# A nanobody against clathrin heavy chain

The target was clathrin heavy chain from Symbiodinium, possibly a single domain: MYTELATMYAKYKPKMLMDFIKMNIQKLNIPKLINACERHYHWEHAVFLYTHYDEYDQAANTMMAGDLSAAVPWILHF

The starting nanobody, numbered sequentially along its chain, was: QVQLQESGGGLVQAGGSLRLSCAASGSISRFSAIDWDRQAPGKQRELVATIFFTGRTDYADSVKGRFTISRDNAKNTVYLQMNSLKPEDTAVYYCNALKGHRDGPGIDYWGQGTQVTVSS

A model of the two together, with the target as the first chain:
Amino acid sequence: MYTELATMYAKYKPKMLMDFIKMNIQKLNIPKLINACERHYHWEHAVFLYTHYDEYDQAANTMMAGDLSAAVPWILHF
Amino acid sequence: QVQLQESGGGLVQAGGSLRLSCAASGSISRFSAIDWDRQAPGKQRELVATIFFTGRTDYADSVKGRFTISRDNAKNTVYLQMNSLKPEDTAVYYCNALKGHRDGPGIDYWGQGTQVTVSS
Repeated sequence: MYTELATMYAKYKPKMLMDFIKMNIQKLNIPKLINACERHYHWEHAVFLYTHYDEYDQAANTMMAGDLSAAVPWILHF
Repeated sequence: QVQLQESGGGLVQAGGSLRLSCAASGSISRFSAIDWDRQAPGKQRELVATIFFTGRTDYADSVKGRFTISRDNAKNTVYLQMNSLKPEDTAVYYCNALKGHRDGPGIDYWGQGTQVTVSS
């Protein structure tokens, strides 16, 4: 129930997602939530979750992907 | 507008292998996720495998260790290598590409499906 609601926040109300995660982290299915965050380009939330569970290589990879995702579309609009 | 076309399905004996392809009509290199789903007769559609923009992969428990998702961005194609096939893997397999969005649900593109039949 909590993970499904967090997934809905990731999709429809991302501004509320970080507070929801922090309040309910013990009740969340973290792998499923990371999947939802990556699907919707919520790199900050994915990095938070990876870092909270000591997955630092994945956190770094996610930060690099976020930079590439943001840069490529806007670079093509010069 | 991206169109997806699955191929590579067919009839195979249990223990055999198949490789499914999902060819896209345009670039999918920046899509946030590419999925393979399957649906057997009378059953709900099941997520089988995902490859994310980051390159990370994820699998349903029922296929872990037997199936491998991969992508070739130069060919705009995603693959599902299916090994050690079982009769319960019999289903129509669909690819789904998500063009994600930070401020909303994004846009899903679906293929038409390819039949995989595993005989006992």

Every structure and binding outcome here was computed, not measured.

## The surface around target Asn35 and Arg39

The first candidate put leucine in place of the binder's Asp58, which hydrogen-bonded to target Asn35. Relative to the template, meaning the best design so far, this mutation made a poorer predicted binder. No reliable pose emerged, perhaps because leucine's side chain cannot hydrogen-bond.

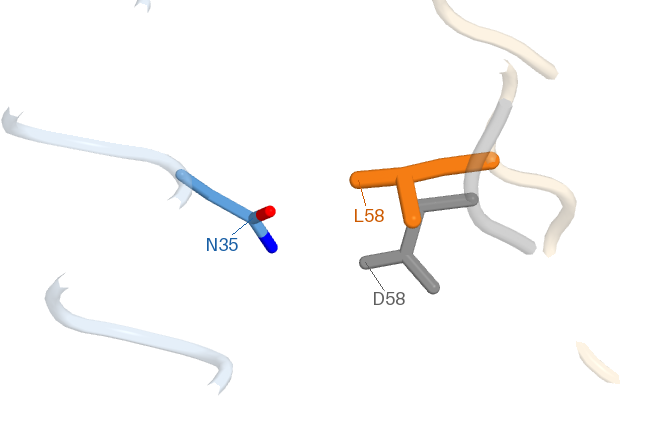
Leucine (orange) replaces binder Asp58 (gray) near target Asn35 (blue). Throughout, dashed lines are the polar contacts of just the one model drawn; a bond that most other predictions lack is treated as absent in the text.

Next came tyrosine in place of Ser32, which nestled against target Arg39 and Tyr41 and hydrogen-bonded to both. Predicted binding went down. The new contacts were uncertain, but a ring probably needed more room than serine had occupied.

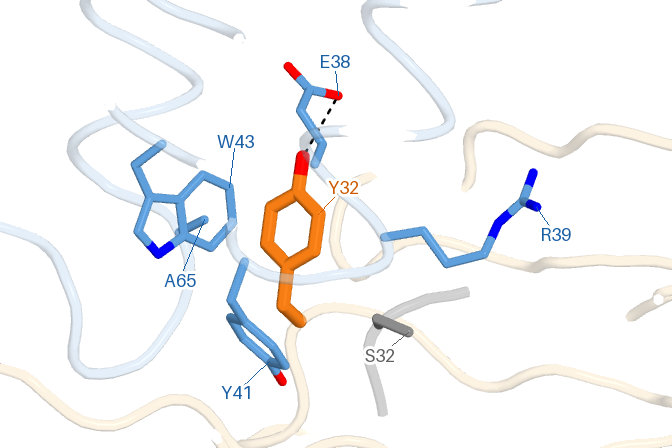
Tyrosine replaces binder Ser32 near target Arg39, Tyr41 and Trp43.

Methionine in place of Phe52 came with arginine in place of Gly100. The phenylalanine had rested on target Asn35, Glu38 and Arg39, while the glycine grazed Arg39 and Tyr41. The prediction: a worse binder. It had no dependable pose, and neither mutation could be blamed separately.

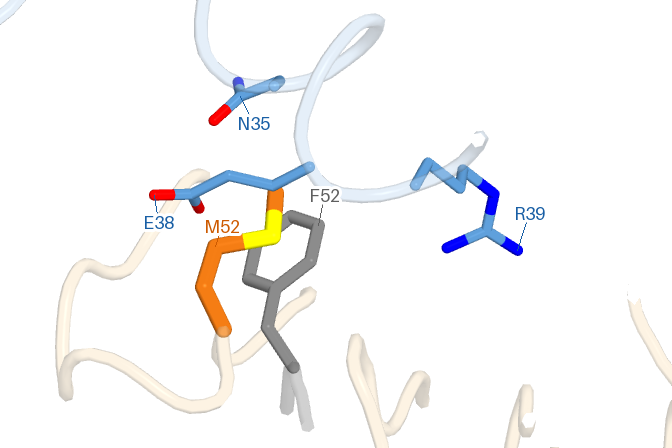
Methionine replaces binder Phe52 beside target Asn35, Glu38 and Arg39.

## The loops around target Tyr41 and Trp43

Arginine in place of Gly100 was then paired with phenylalanine in place of Arg102, which lay against target Tyr41 and hydrogen-bonded to its backbone. With these, the modelled binder appeared to hold less tightly. Its placement was unclear, though losing that bond may have contributed.

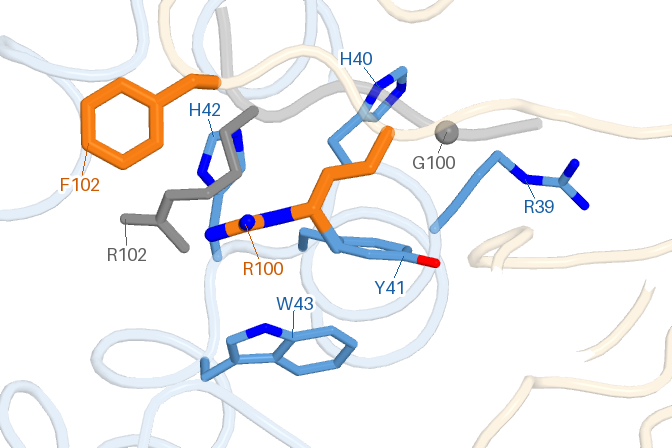
Arginine and phenylalanine replace binder Gly100 and Arg102 near target His40 and Tyr41.

Another candidate combined arginine in place of Phe53, arginine in place of Lys99 and tyrosine in place of Gly104. The phenylalanine had touched target Trp43, Ala65 and Ser69, the lysine had no stable partner, and the glycine's backbone bonded to target His40. Together they made a better predicted binder than the template, and were carried forward.

Binder Arg53 still lay on target Trp43 and Ala65 and added a hydrogen bond to the Ala65 backbone. Binder Arg99 brushed target Tyr41, while the new tyrosine found no lasting contact. Elsewhere in the binder, Ser32 and Leu98 gained contacts as Ala33, Phe52 and Thr54 lost some. Arginine's ability to pack with its stem and bond with its tip may have helped, but no mutation was isolated.

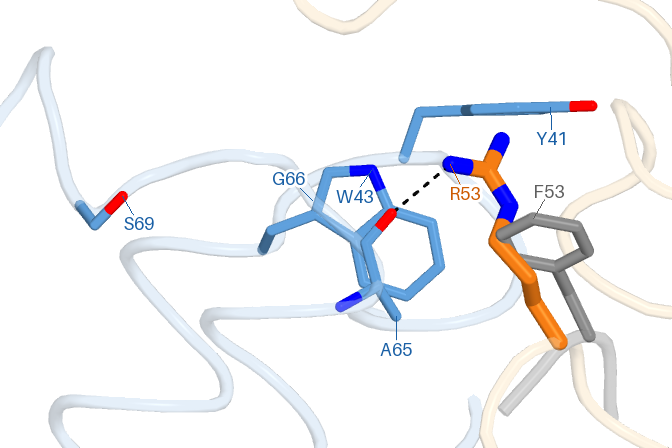
Arginine replaces binder Phe53 beside target Trp43 and Ala65.

Onto this template went leucine in place of Phe52, tyrosine in place of Leu98 and leucine in place of Arg99. The phenylalanine had covered target Asn35 and Glu38, and the old leucine's backbone bonded to target Tyr41, which the arginine skimmed. Predicted binding fell sharply. No pose was convincing, and any of the three could have been responsible.

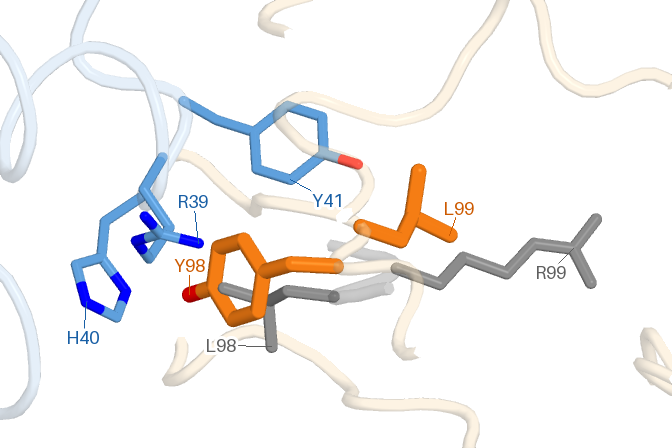
Tyrosine and leucine replace binder Leu98 and Arg99, overlaid on the earlier pose near target Tyr41.

Then came lysine in place of Gly100 and histidine in place of Arg102. The glycine had scarcely reached target Tyr41, while the arginine leaned on it and formed a salt bridge with target Glu44. The computed result: a better binder, which became the template. Binder Lys100 now lay against target Tyr41, and the histidine had no steady partner. Lysine's long hydrocarbon stem plausibly took over the packing, although the gain belonged to the pair.

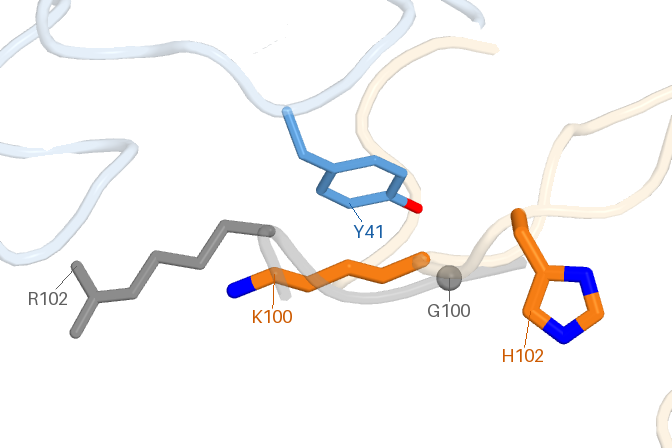
Lysine and histidine replace binder Gly100 and Arg102 near target Tyr41, with the old binder overlaid on the new pose.

## The helix bearing target Glu38, and its neighbours

The next candidate carried isoleucine in place of Phe31, serine in place of Phe52 and glutamine in place of Arg56. The first ring had grazed target Tyr41, and the second covered Asn35 and Glu38. The arginine had hydrogen-bonded to target Asn35 and Tyr50 and paired with the charge of Glu38. With these mutations, the modelled binder appeared to hold far less tightly. It lacked a clear pose, perhaps from losing both packing and a salt bridge on one helix.

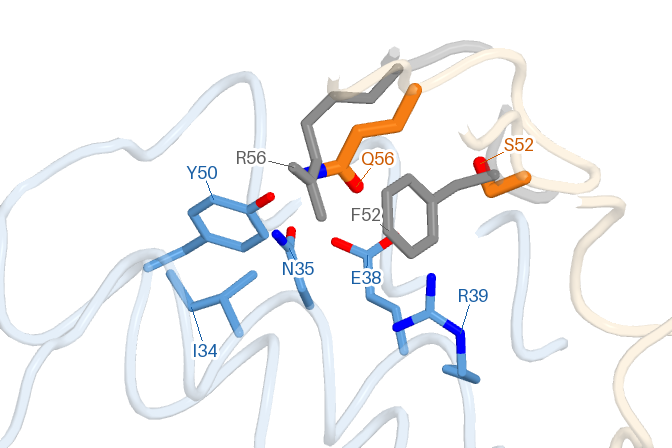
Serine and glutamine replace binder Phe52 and Arg56, overlaid on the earlier pose near target Asn35, Glu38 and Tyr50.

Glutamine in place of Ala33 changed a residue that only just reached target Arg39. Relative to the template, it made a much poorer predicted binder. The contacts were unresolved, but the longer side chain may have crowded that arginine.

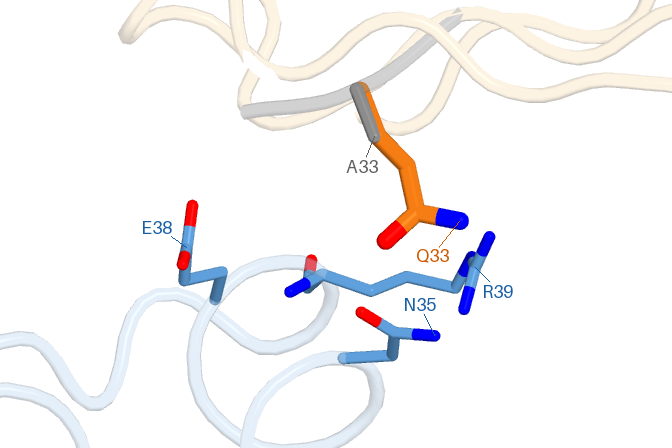
Glutamine replaces binder Ala33, overlaid on the earlier pose near target Arg39.

Leucine in place of Phe52, the ring over target Asn35 and Glu38, was then tried alone. Predicted binding dropped steeply. No trustworthy pose remained, suggesting that a branched hydrophobic side chain could not stand in for a flat aromatic face.

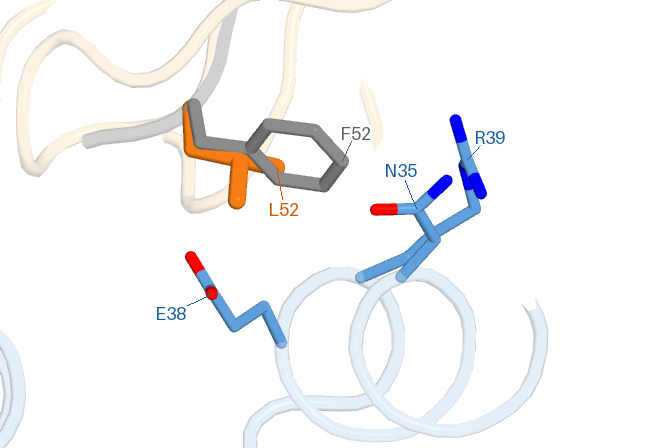
Leucine replaces binder Phe52, overlaid on the earlier pose near target Asn35 and Glu38.

Asparagine in place of Arg53 accompanied valine in place of Tyr104. The arginine had engaged target Trp43 and Ala65, and the tyrosine by now rested on target Tyr12. The prediction: a far worse binder. Its position was uncertain, and the shorter side chains may have failed to reach those partners.

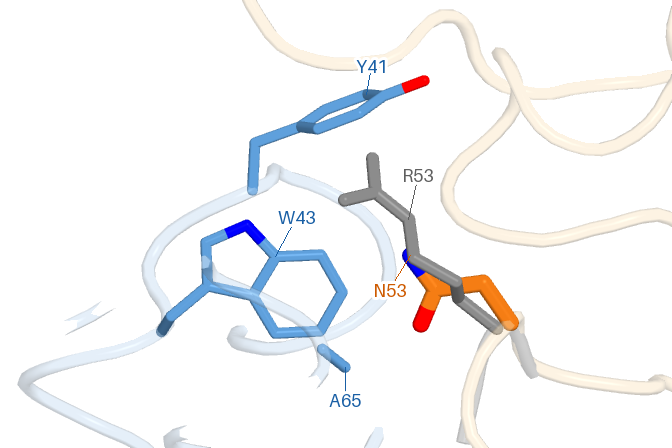
Asparagine replaces binder Arg53, overlaid on the earlier pose near target Trp43 and Ala65.

Tyrosine in place of Leu98 came next, by itself. The leucine had touched target His40 and bonded through its backbone to target Tyr41. With tyrosine, the modelled binder appeared to hold much less tightly. No reliable arrangement emerged, possibly because the larger ring pushed that backbone out of bonding range.

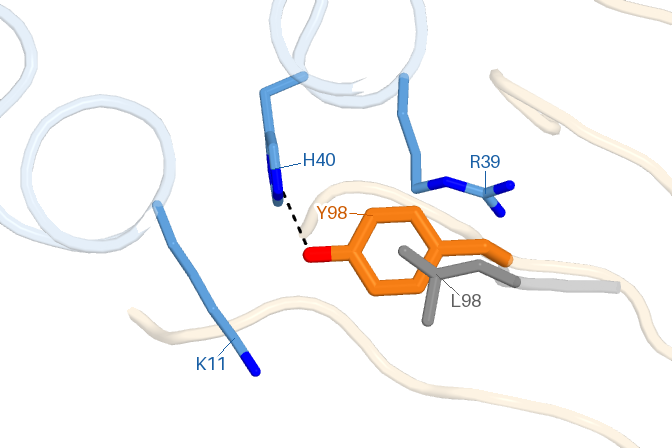
Tyrosine replaces binder Leu98 near target Lys11, Arg39 and His40.

Phenylalanine in place of Ala33 was combined with serine in place of Asp35. Both original residues had faced target Arg39, the alanine lightly and the aspartate through a salt bridge. The pair made a far poorer predicted binder than the template. With no firm pose, crowding and the lost charge were both plausible causes.

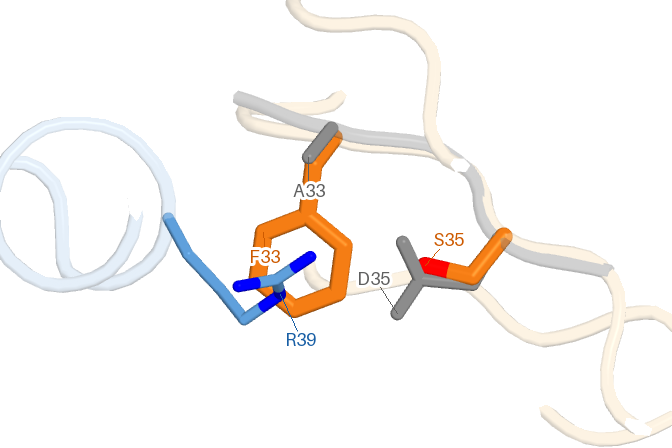
Phenylalanine and serine replace binder Ala33 and Asp35, overlaid on the earlier pose near target Arg39.

Glycine in place of Thr54 came with tryptophan in place of Arg99. The threonine had skimmed target Glu38, Asn61, Thr62 and Ala65, and the arginine target Tyr41. Predicted binding went down a long way. The pose was unresolved, and such light contacts did not explain so large a loss.

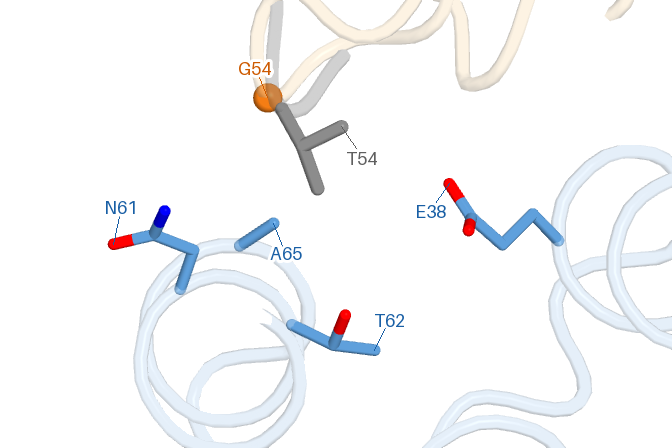
Glycine replaces binder Thr54, overlaid on the earlier pose near target Glu38, Asn61 and Ala65.

Another candidate joined isoleucine in place of Phe31, phenylalanine in place of Ser32 and leucine in place of Phe52. On the target, these positions had respectively grazed Tyr41, fitted among Arg39, Tyr41 and Trp43, and covered Asn35 and Glu38. The computed result: a much worse binder. It had no credible pose, and the leucine, already costly alone, could have been enough.

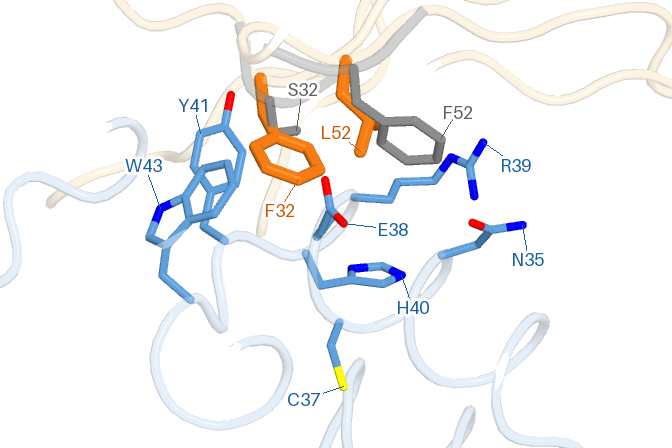
Phenylalanine and leucine replace binder Ser32 and Phe52, overlaid on the earlier pose near target Glu38, Arg39 and Tyr41.

## CDR3 and the edge near target Pro14

Asparagine in place of His101 altered a residue with no stable target contact. With it, the modelled binder appeared to hold more tightly, and it became the template. The asparagine found no steady partner either, but binder Tyr104 gained contact with target His42. The effect may therefore have been indirect, through the loop's shape.

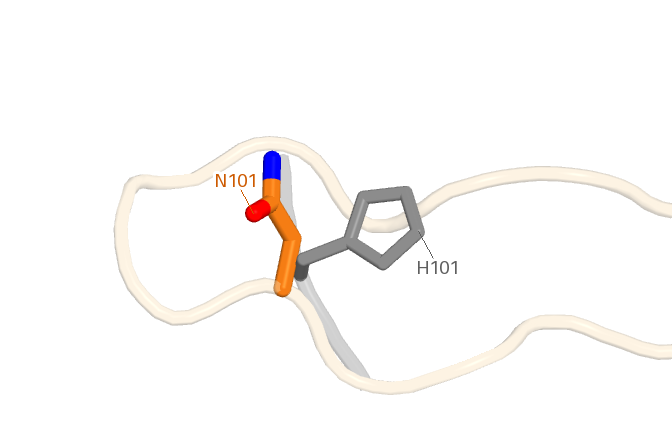
Asparagine replaces binder His101, with no target residue close enough to show.

Tyrosine in place of Arg53 was paired with tryptophan in place of Tyr104. The arginine had held target Trp43 and Ala65, and the old tyrosine lay on target Pro14 and His42. Relative to the template, these made a far poorer predicted binder. The new tyrosine only packed on target Ala65, without the hydrogen bond, and the tryptophan kept only target Pro14. Binder Arg30 also lost its salt bridge to target Asp67. Those losses probably added up, though neither mutation was tested alone.

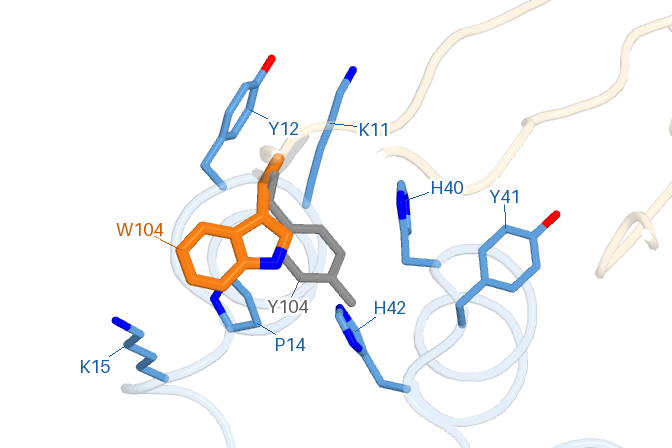
Tryptophan replaces binder Tyr104 near target Pro14 and His42.

## The whole interface

The best design carried Arg53, Arg99, Lys100, Asn101, His102 and Tyr104. It was predicted to bind far better than the start, with moderate confidence in its interface.

Its sequence was: QVQLQESGGGLVQAGGSLRLSCAASGSISRFSAIDWDRQAPGKQRELVATIFRTGRTDYADSVKGRFTISRDNAKNTVYLQMNSLKPEDTAVYYCNALRKNHDYPGIDYWGQGTQVTVSS

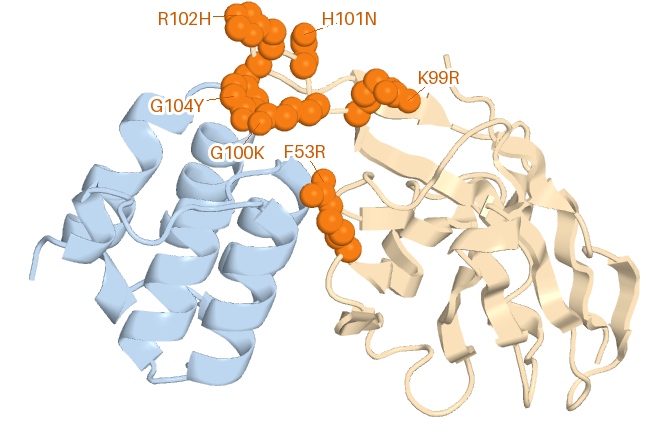
The final complex shows the target in pale blue, the binder in pale orange and the mutated side chains as orange spheres.

The predictions favored a polar core. Binder Ser32, Asp35 and Thr50 held target Arg39 through hydrogen bonds and a salt bridge. Binder Arg56 paired with target Glu38 and joined binder Asp58 in bonding to target Asn35. Beside this core, they favored an aromatic ring at binder position 52, a small residue at 33 and leucine over tyrosine at 98.

Farther out, the favored design set binder Arg53 against target Trp43 and Ala65, binder Lys100 against target Tyr41, and binder Tyr104 against target Pro14 and His42, although each arrived alongside other mutations. Binder Arg30 supplied a positive charge for target Asp67, and binder Pro105 rested on target Lys11 and Tyr12.

The predictions argued against adding bulk at binder positions 32, 33 and 98, removing the ring at 52, or giving up the aspartate at 58. Less directly, since those mutations came in groups, they also argued for keeping the charges at 35, 53 and 56.